# Designing a nanobody against a DUF6869 domain protein

The target, a DUF6869 domain-containing protein from Falsigemmobacter: MSSVIPRTLVATVLGVAPEALPPGDLPVGRLAARLLTFLSESFASEGASPHPEAWTFALYGTLVSDHPELALATLLEMTAQITRFEEAELIASGPLDEFLNAGSAPALLPRIEAAAQASPRFAFLLSGVSPEGSAGTPFWKAIRALGAAAPEPDDLEG

The starting nanobody (VHH): QVQLVESGGGLVQPGGSLRLSCAASGSLSSNAIVGWYRQAPGEQRESVASMLGTIASNYADSVKGRFTISRDNAKNTVALQMNSLKPEDTAVYYCHALNLRRGEVNHYWGQGTQVTVSS

The site is largely helical. It includes the target's aromatic Phe38, Phe43, Phe57, Phe85 and Phe124, hydrophobic Leu90, and acidic Glu86, Glu89, Asp97 and Glu98. The nanobody meets it mainly through its three binding loops, CDR1, CDR2 and CDR3. Numbering runs sequentially along each chain, without an antibody scheme.

All structures and binding outcomes here are computer predictions, not measurements. Each design mutates the nanobody and is compared with the parent sequence, meaning the best one so far.

## Design 1: Asn31→His

Problem: In CDR1, Asn31 hydrogen-bonds with target Ser93, Asp97 and Ser130, and rests against Val129. What does histidine do here?

Solution: Computed binding goes down, so the parent sequence stays. His31 keeps the hydrogen bonds but trades target Val129 for Glu132. The ring may fit this polar spot less neatly than the small amide.

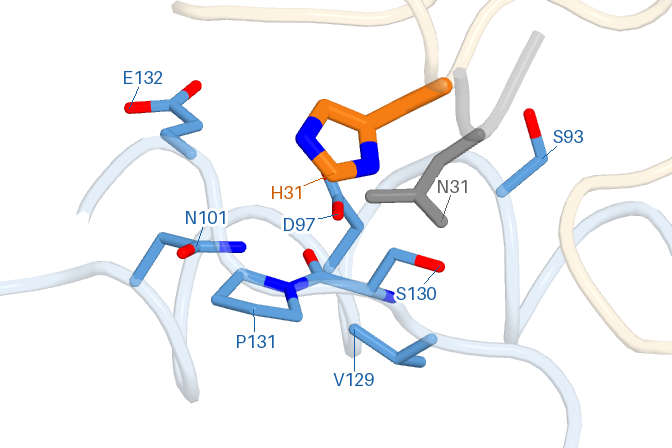
Asn31→His near target Ser93, Asp97 and Ser130, with the old side chain gray, the new one orange and target residues blue. Throughout, dashed lines are the polar contacts of just the one model drawn; only those that persist from model to model count as bonds in the text.

## Design 2: Arg102→Phe

Problem: Arg102 in CDR3 only grazes target Glu98. How does an aromatic replacement fare?

Solution: Predicted affinity holds about level, and the mutation is not kept. Phe102 hydrogen-bonds to Glu98 through its backbone, which requires no particular side chain.

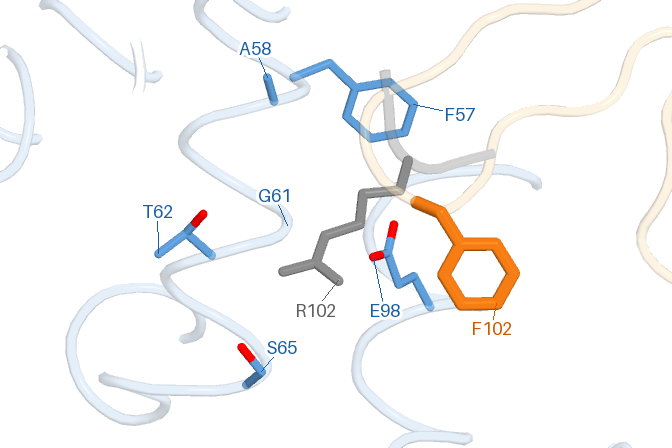
Arg102→Phe with target Phe57 and Glu98.

## Design 3: Leu98→Phe

Problem: Leu98 in CDR3 lies against target Phe43. What follows from a larger, aromatic side chain?

Solution: Computed binding goes up, and this becomes the parent sequence. Phe98 retains target Phe43 and also reaches Ser42 and Leu90. The ring probably fills this hydrophobic patch more completely.

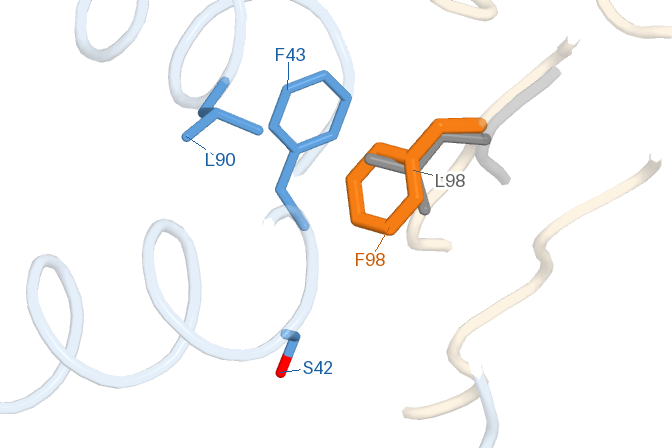
Leu98→Phe with target Ser42, Phe43 and Leu90.

## Design 4: Ser29→Asp

Problem: Ser29 in CDR1 brushes target Asp97. What is the effect of adding a charge?

Solution: Predicted affinity decreases, and serine stays. Asp29 sits close to the target's Asp97, so repulsion between negative charges is the likely cause.

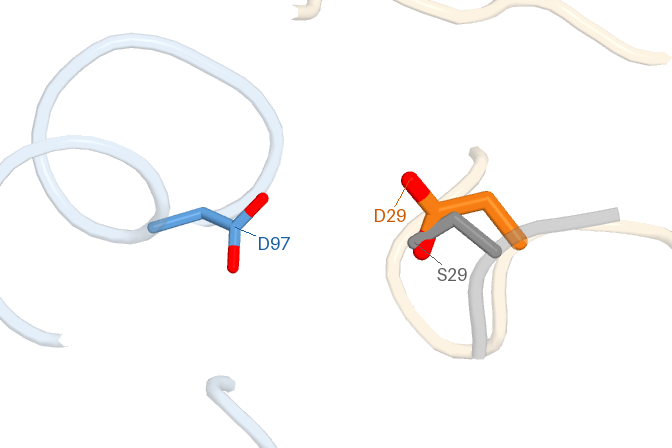
Ser29→Asp with target Asp97.

## Design 5: Arg101→Lys, Arg102→Tyr and His107→Leu

Problem: In CDR3, Arg101 forms salt bridges with target Asp97 and Glu132, while Arg102 skims Glu98. His107 hydrogen-bonds to the target's Ser42 backbone and touches Phe43, Glu46 and Gly47. What happens when all three change?

Solution: Computed binding goes down sharply, and the set is dropped. Lys101 preserves the salt bridges, Tyr102 has no stable contact, and Leu107 touches only target Glu46. Losing histidine's hydrogen bond and packing is a plausible cause, but that mutation is never tested alone.

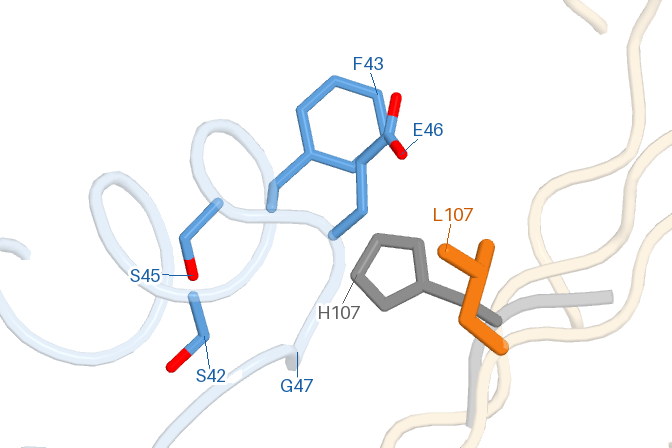
His107→Leu with target Ser42, Phe43, Glu46 and Gly47.

## Design 6: Ile33→Trp

Problem: Ile33 in CDR1 sits against target Glu89, Leu90 and Ser93. How does tryptophan compare?

Solution: A large decrease in predicted affinity leaves the parent sequence in place. The complex cannot be modelled with confidence, so the new contacts are unknown. Tryptophan may be too bulky for this spot against the helix.

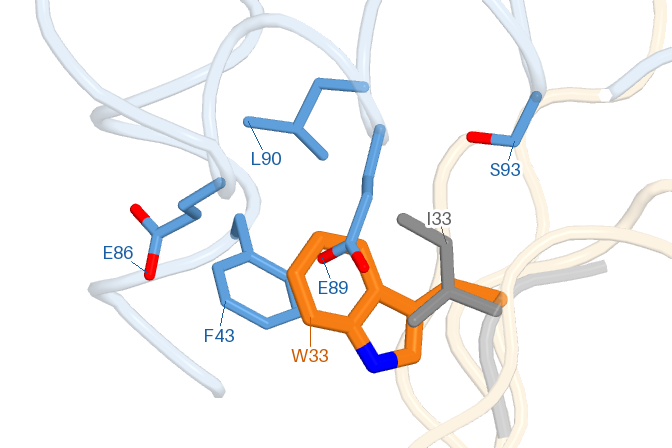
Ile33→Trp with target Phe43, Glu89, Leu90 and Ser93.

## Design 7: Gly103→Glu

Problem: Gly103 in CDR3 makes only glancing contact with target Phe57. What does an acidic side chain do?

Solution: Computed binding hardly moves, and glycine is retained. Glu103 finds no steady partner, so its charge probably matters little. Contacts elsewhere shift without net benefit.

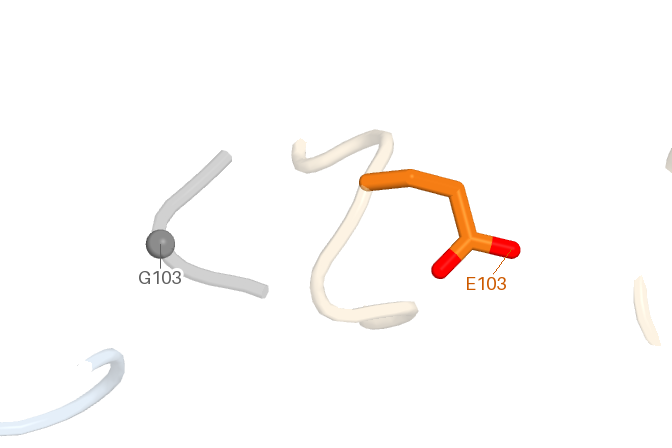
Gly103→Glu, with the old nanobody overlaid on the new pose and no target residue near enough to draw.

## Design 8: Arg101→Thr

Problem: Arg101 pairs with target Asp97 and Glu132. What happens with a short, neutral residue?

Solution: Predicted affinity is essentially unchanged, and the parent sequence stands. Thr101 loses both salt bridges and merely grazes target Phe57. The bridges may be worth little, as is common near solvent, or new contacts may compensate, such as nanobody Arg45 pairing with target Glu46.

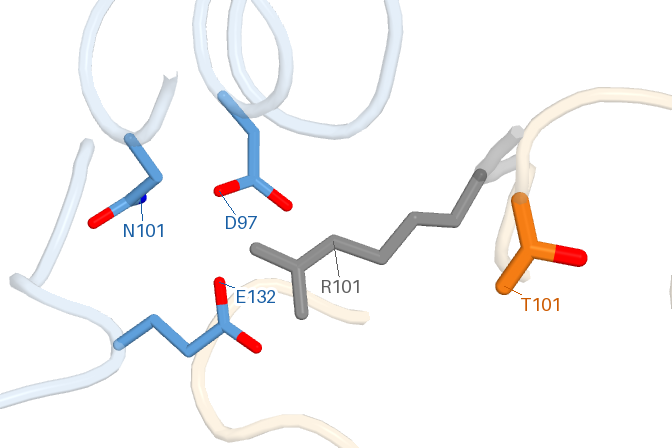
Arg101→Thr with target Asp97, Asn101 and Glu132.

## Design 9: Ile55→Phe

Problem: In the parent sequence, Ile55 of CDR2 rests on target Ser127 and Gly128. How does a ring fare here?

Solution: Computed binding goes up substantially, giving a new parent sequence. Phe55 contacts target Phe85, Glu89, Ala92, Phe124, Leu125 and Gly128, apparently filling a largely hydrophobic pocket between helices. Nearby, nanobody Thr54 gains a hydrogen bond to the target's Ser127 backbone, and Asn58 gains one to Glu89.

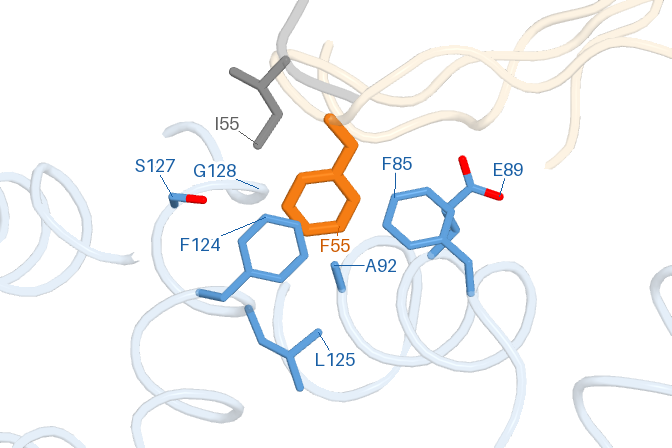
Ile55→Phe with target Phe85, Ala92, Phe124 and Leu125.

## Design 10: Leu100→Asn

Problem: Leu100 in CDR3 nestles against target Phe38, Leu39, Phe57 and Gly94. What does a polar residue of similar size do?

Solution: Predicted affinity decreases, so leucine remains. Of those partners, Asn100 keeps only Leu39 and Phe57. An amide probably pays to shed water in these oily surroundings without gaining a hydrogen bond in return.

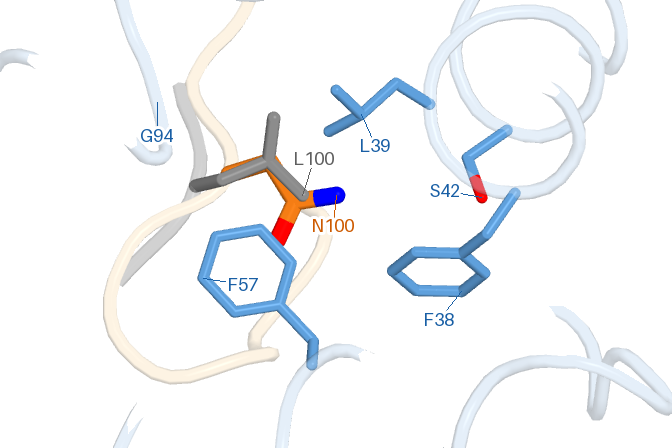
Leu100→Asn with target Phe38, Leu39, Phe57 and Gly94.

## Design 11: Ser29→Thr, Asn31→Thr and Ala56→Gly

Problem: Asn31 hydrogen-bonds with target Ser93, Asp97 and Ser130. Ser29 lightly touches target Asp97, and Ala56 in CDR2 skims Phe85, Glu89 and Glu152. What is their combined effect when mutated?

Solution: Computed binding goes down a long way, and none of the three is kept. Thr31 still bonds to target Asp97 but loses Ser93 and Ser130, while Thr29 and Gly56 make no lasting contact. The broken hydrogen bonds may contribute, though the mutations cannot be separated.

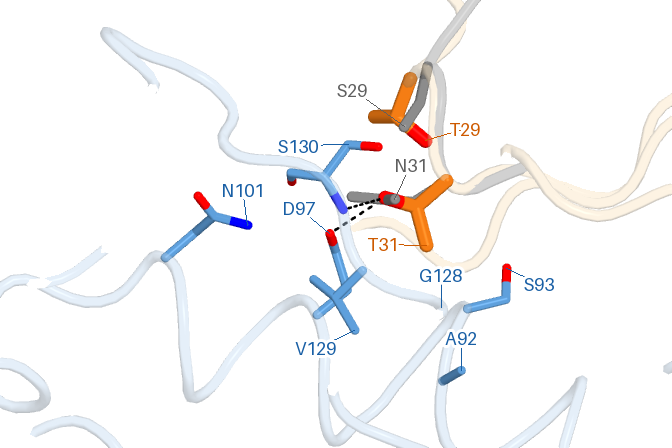
Asn31→Thr and Ser29→Thr with target Ser93, Asp97, Val129 and Ser130.

## Design 12: Val105→Ala

Problem: Val105 in CDR3 leans on target Phe38 and Ser42. What comes of trimming it?

Solution: There is little change in predicted affinity, and valine stays. Ala105 loses target Ser42 but holds Phe38, suggesting that a small side chain suffices.

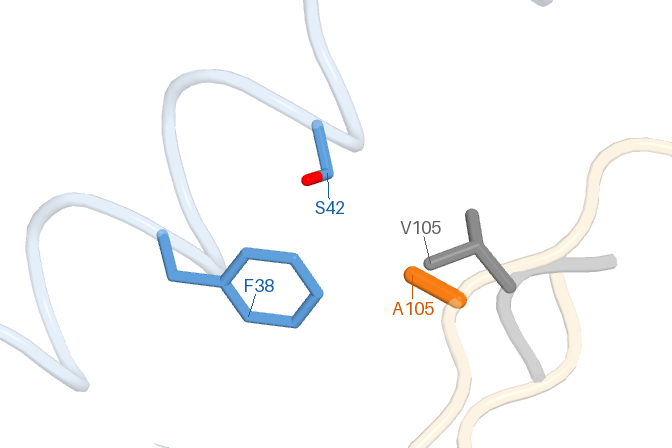
Val105→Ala with target Phe38 and Ser42.

## Design 13: Phe98→Leu

Problem: Phe98 touches target Ser42, Phe43 and Leu90. With Phe55 now present, what does restoring leucine do?

Solution: Computed binding goes down, so Phe98 is retained. Leu98 reaches only target Phe43. This mirrors Design 3 and supports the idea that the ring fills the patch better.

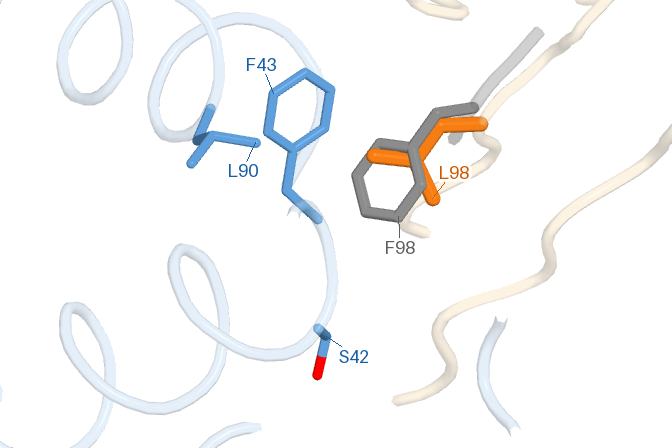
Phe98→Leu with target Ser42, Phe43 and Leu90.

## Design 14: Ala32→Phe

Problem: Ala32 in CDR1 just reaches target Ser93. How does a large aromatic residue fare?

Solution: Predicted affinity decreases, and the mutation is discarded. Phe32 makes no consistent target contact, and neighbouring Asn31 loses its hold on target Ser93, Val129 and Ser130. The added bulk seems to disturb the loop.

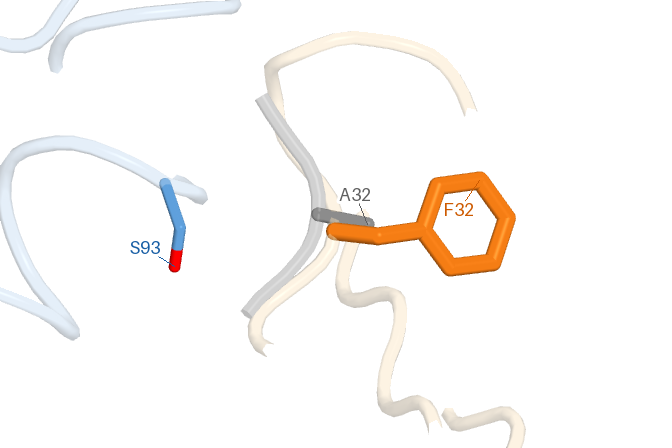
Ala32→Phe with target Ser93.

## Design 15: Ile33→Leu

Problem: Ile33 now touches target Phe43, Glu89, Leu90 and Ser93. What happens with its isomer?

Solution: Computed binding goes down steeply, and isoleucine stays. Leu33 loses target Leu90 and Ser93, and nanobody Leu100 shifts toward them, away from Phe38 and Phe57. Together with the tryptophan result, this suggests that the site demands a particular shape as well as hydrophobicity.

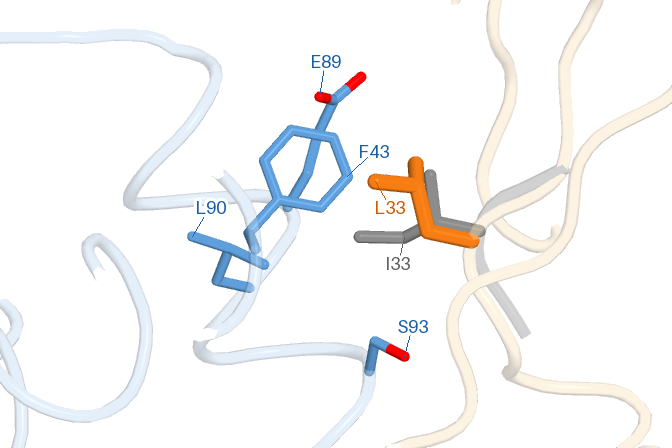
Ile33→Leu with target Phe43, Glu89, Leu90 and Ser93.

## Design 16: Ser30→Asn, Ala56→Pro and Asn58→Arg

Problem: Ser30 in CDR1 grazes target Ser130. In CDR2, Ala56 skims target Phe85, Glu89 and Glu152, and Asn58 hydrogen-bonds to Glu89. What do these mutations do together?

Solution: Predicted affinity increases, and all three enter the parent sequence. Arg58 forms salt bridges with target Glu86 and Glu89 and lies along Phe85. Pro56 settles against target Phe85, Phe124 and Glu152, while Asn30 still only grazes Ser130. Charge pairing and closer packing could both help, but no single mutation can be credited.

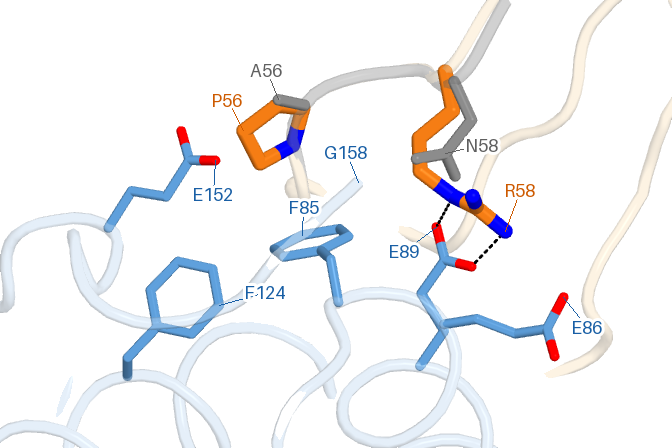
Asn58→Arg and Ala56→Pro with target Phe85, Glu86, Glu89, Phe124 and Glu152.

## Design 17: Leu100→Phe

Problem: Leu100 now rests on target Leu39, Phe57 and Gly94. What does an aromatic ring change?

Solution: Computed binding stays much the same, and leucine is kept. Phe100 touches the same residues. Given the asparagine result, hydrophobic character appears to matter more here than exact shape.

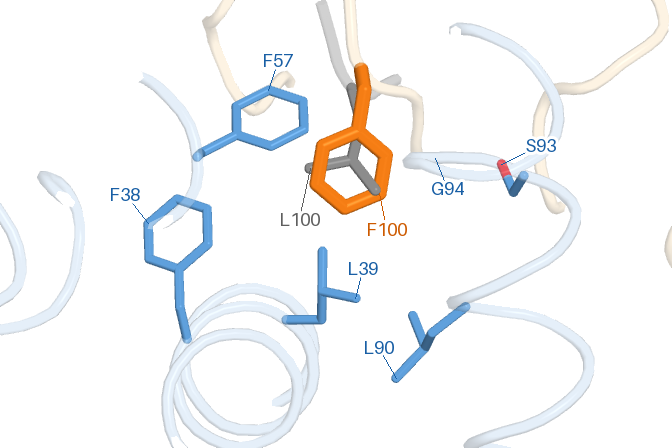
Leu100→Phe with target Leu39, Phe57 and Gly94.

## Design 18: Arg102→His

Problem: Arg102 now forms a salt bridge with target Glu98. How does histidine compare?

Solution: Predicted affinity is about equal, so the parent sequence stands. His102 has no persistent target contact, which implies that the salt bridge contributes little.

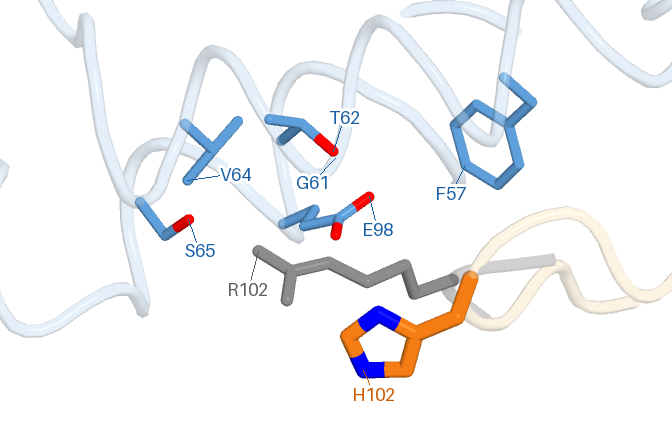
Arg102→His with target Phe57 and Glu98.

## What this target wants from a binder

The best sequence overall comes from Design 16: QVQLVESGGGLVQPGGSLRLSCAASGSLSNNAIVGWYRQAPGEQRESVASMLGTFPSRYADSVKGRFTISRDNAKNTVALQMNSLKPEDTAVYYCHAFNLRRGEVNHYWGQGTQVTVSS

It carries Ser30→Asn, Ile55→Phe, Ala56→Pro, Asn58→Arg and Leu98→Phe. Its predicted affinity is far higher than that of the starting nanobody, and its interface is modelled with confidence.

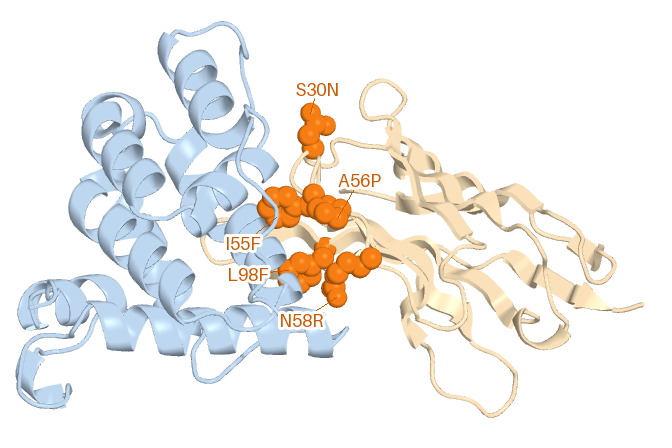
The whole final complex, with the target pale blue, the nanobody pale orange and side chains that differ from the start as orange spheres.

The predictions favor well-fitted hydrophobic side chains. Phenylalanine suits nanobody position 55, beside target Phe85 and Phe124, and position 98, beside target Phe43 and Leu90. Position 33 prefers isoleucine, while position 100 accepts leucine or phenylalanine.

Among polar contacts, they favor keeping Asn31 against target Ser93, Asp97 and Ser130. The nanobody's His107 seems worth keeping, as do Pro56 and Arg58 near target Phe85, Glu86 and Glu89, although these are tested only in combinations. Nanobody positions 101, 102, 103 and 105 tolerate the single mutations tried, even where a salt bridge is lost.

The predictions argue against an acidic residue at position 29 next to target Asp97, bulk at position 32, leucine or tryptophan at position 33, and a polar side chain at position 100.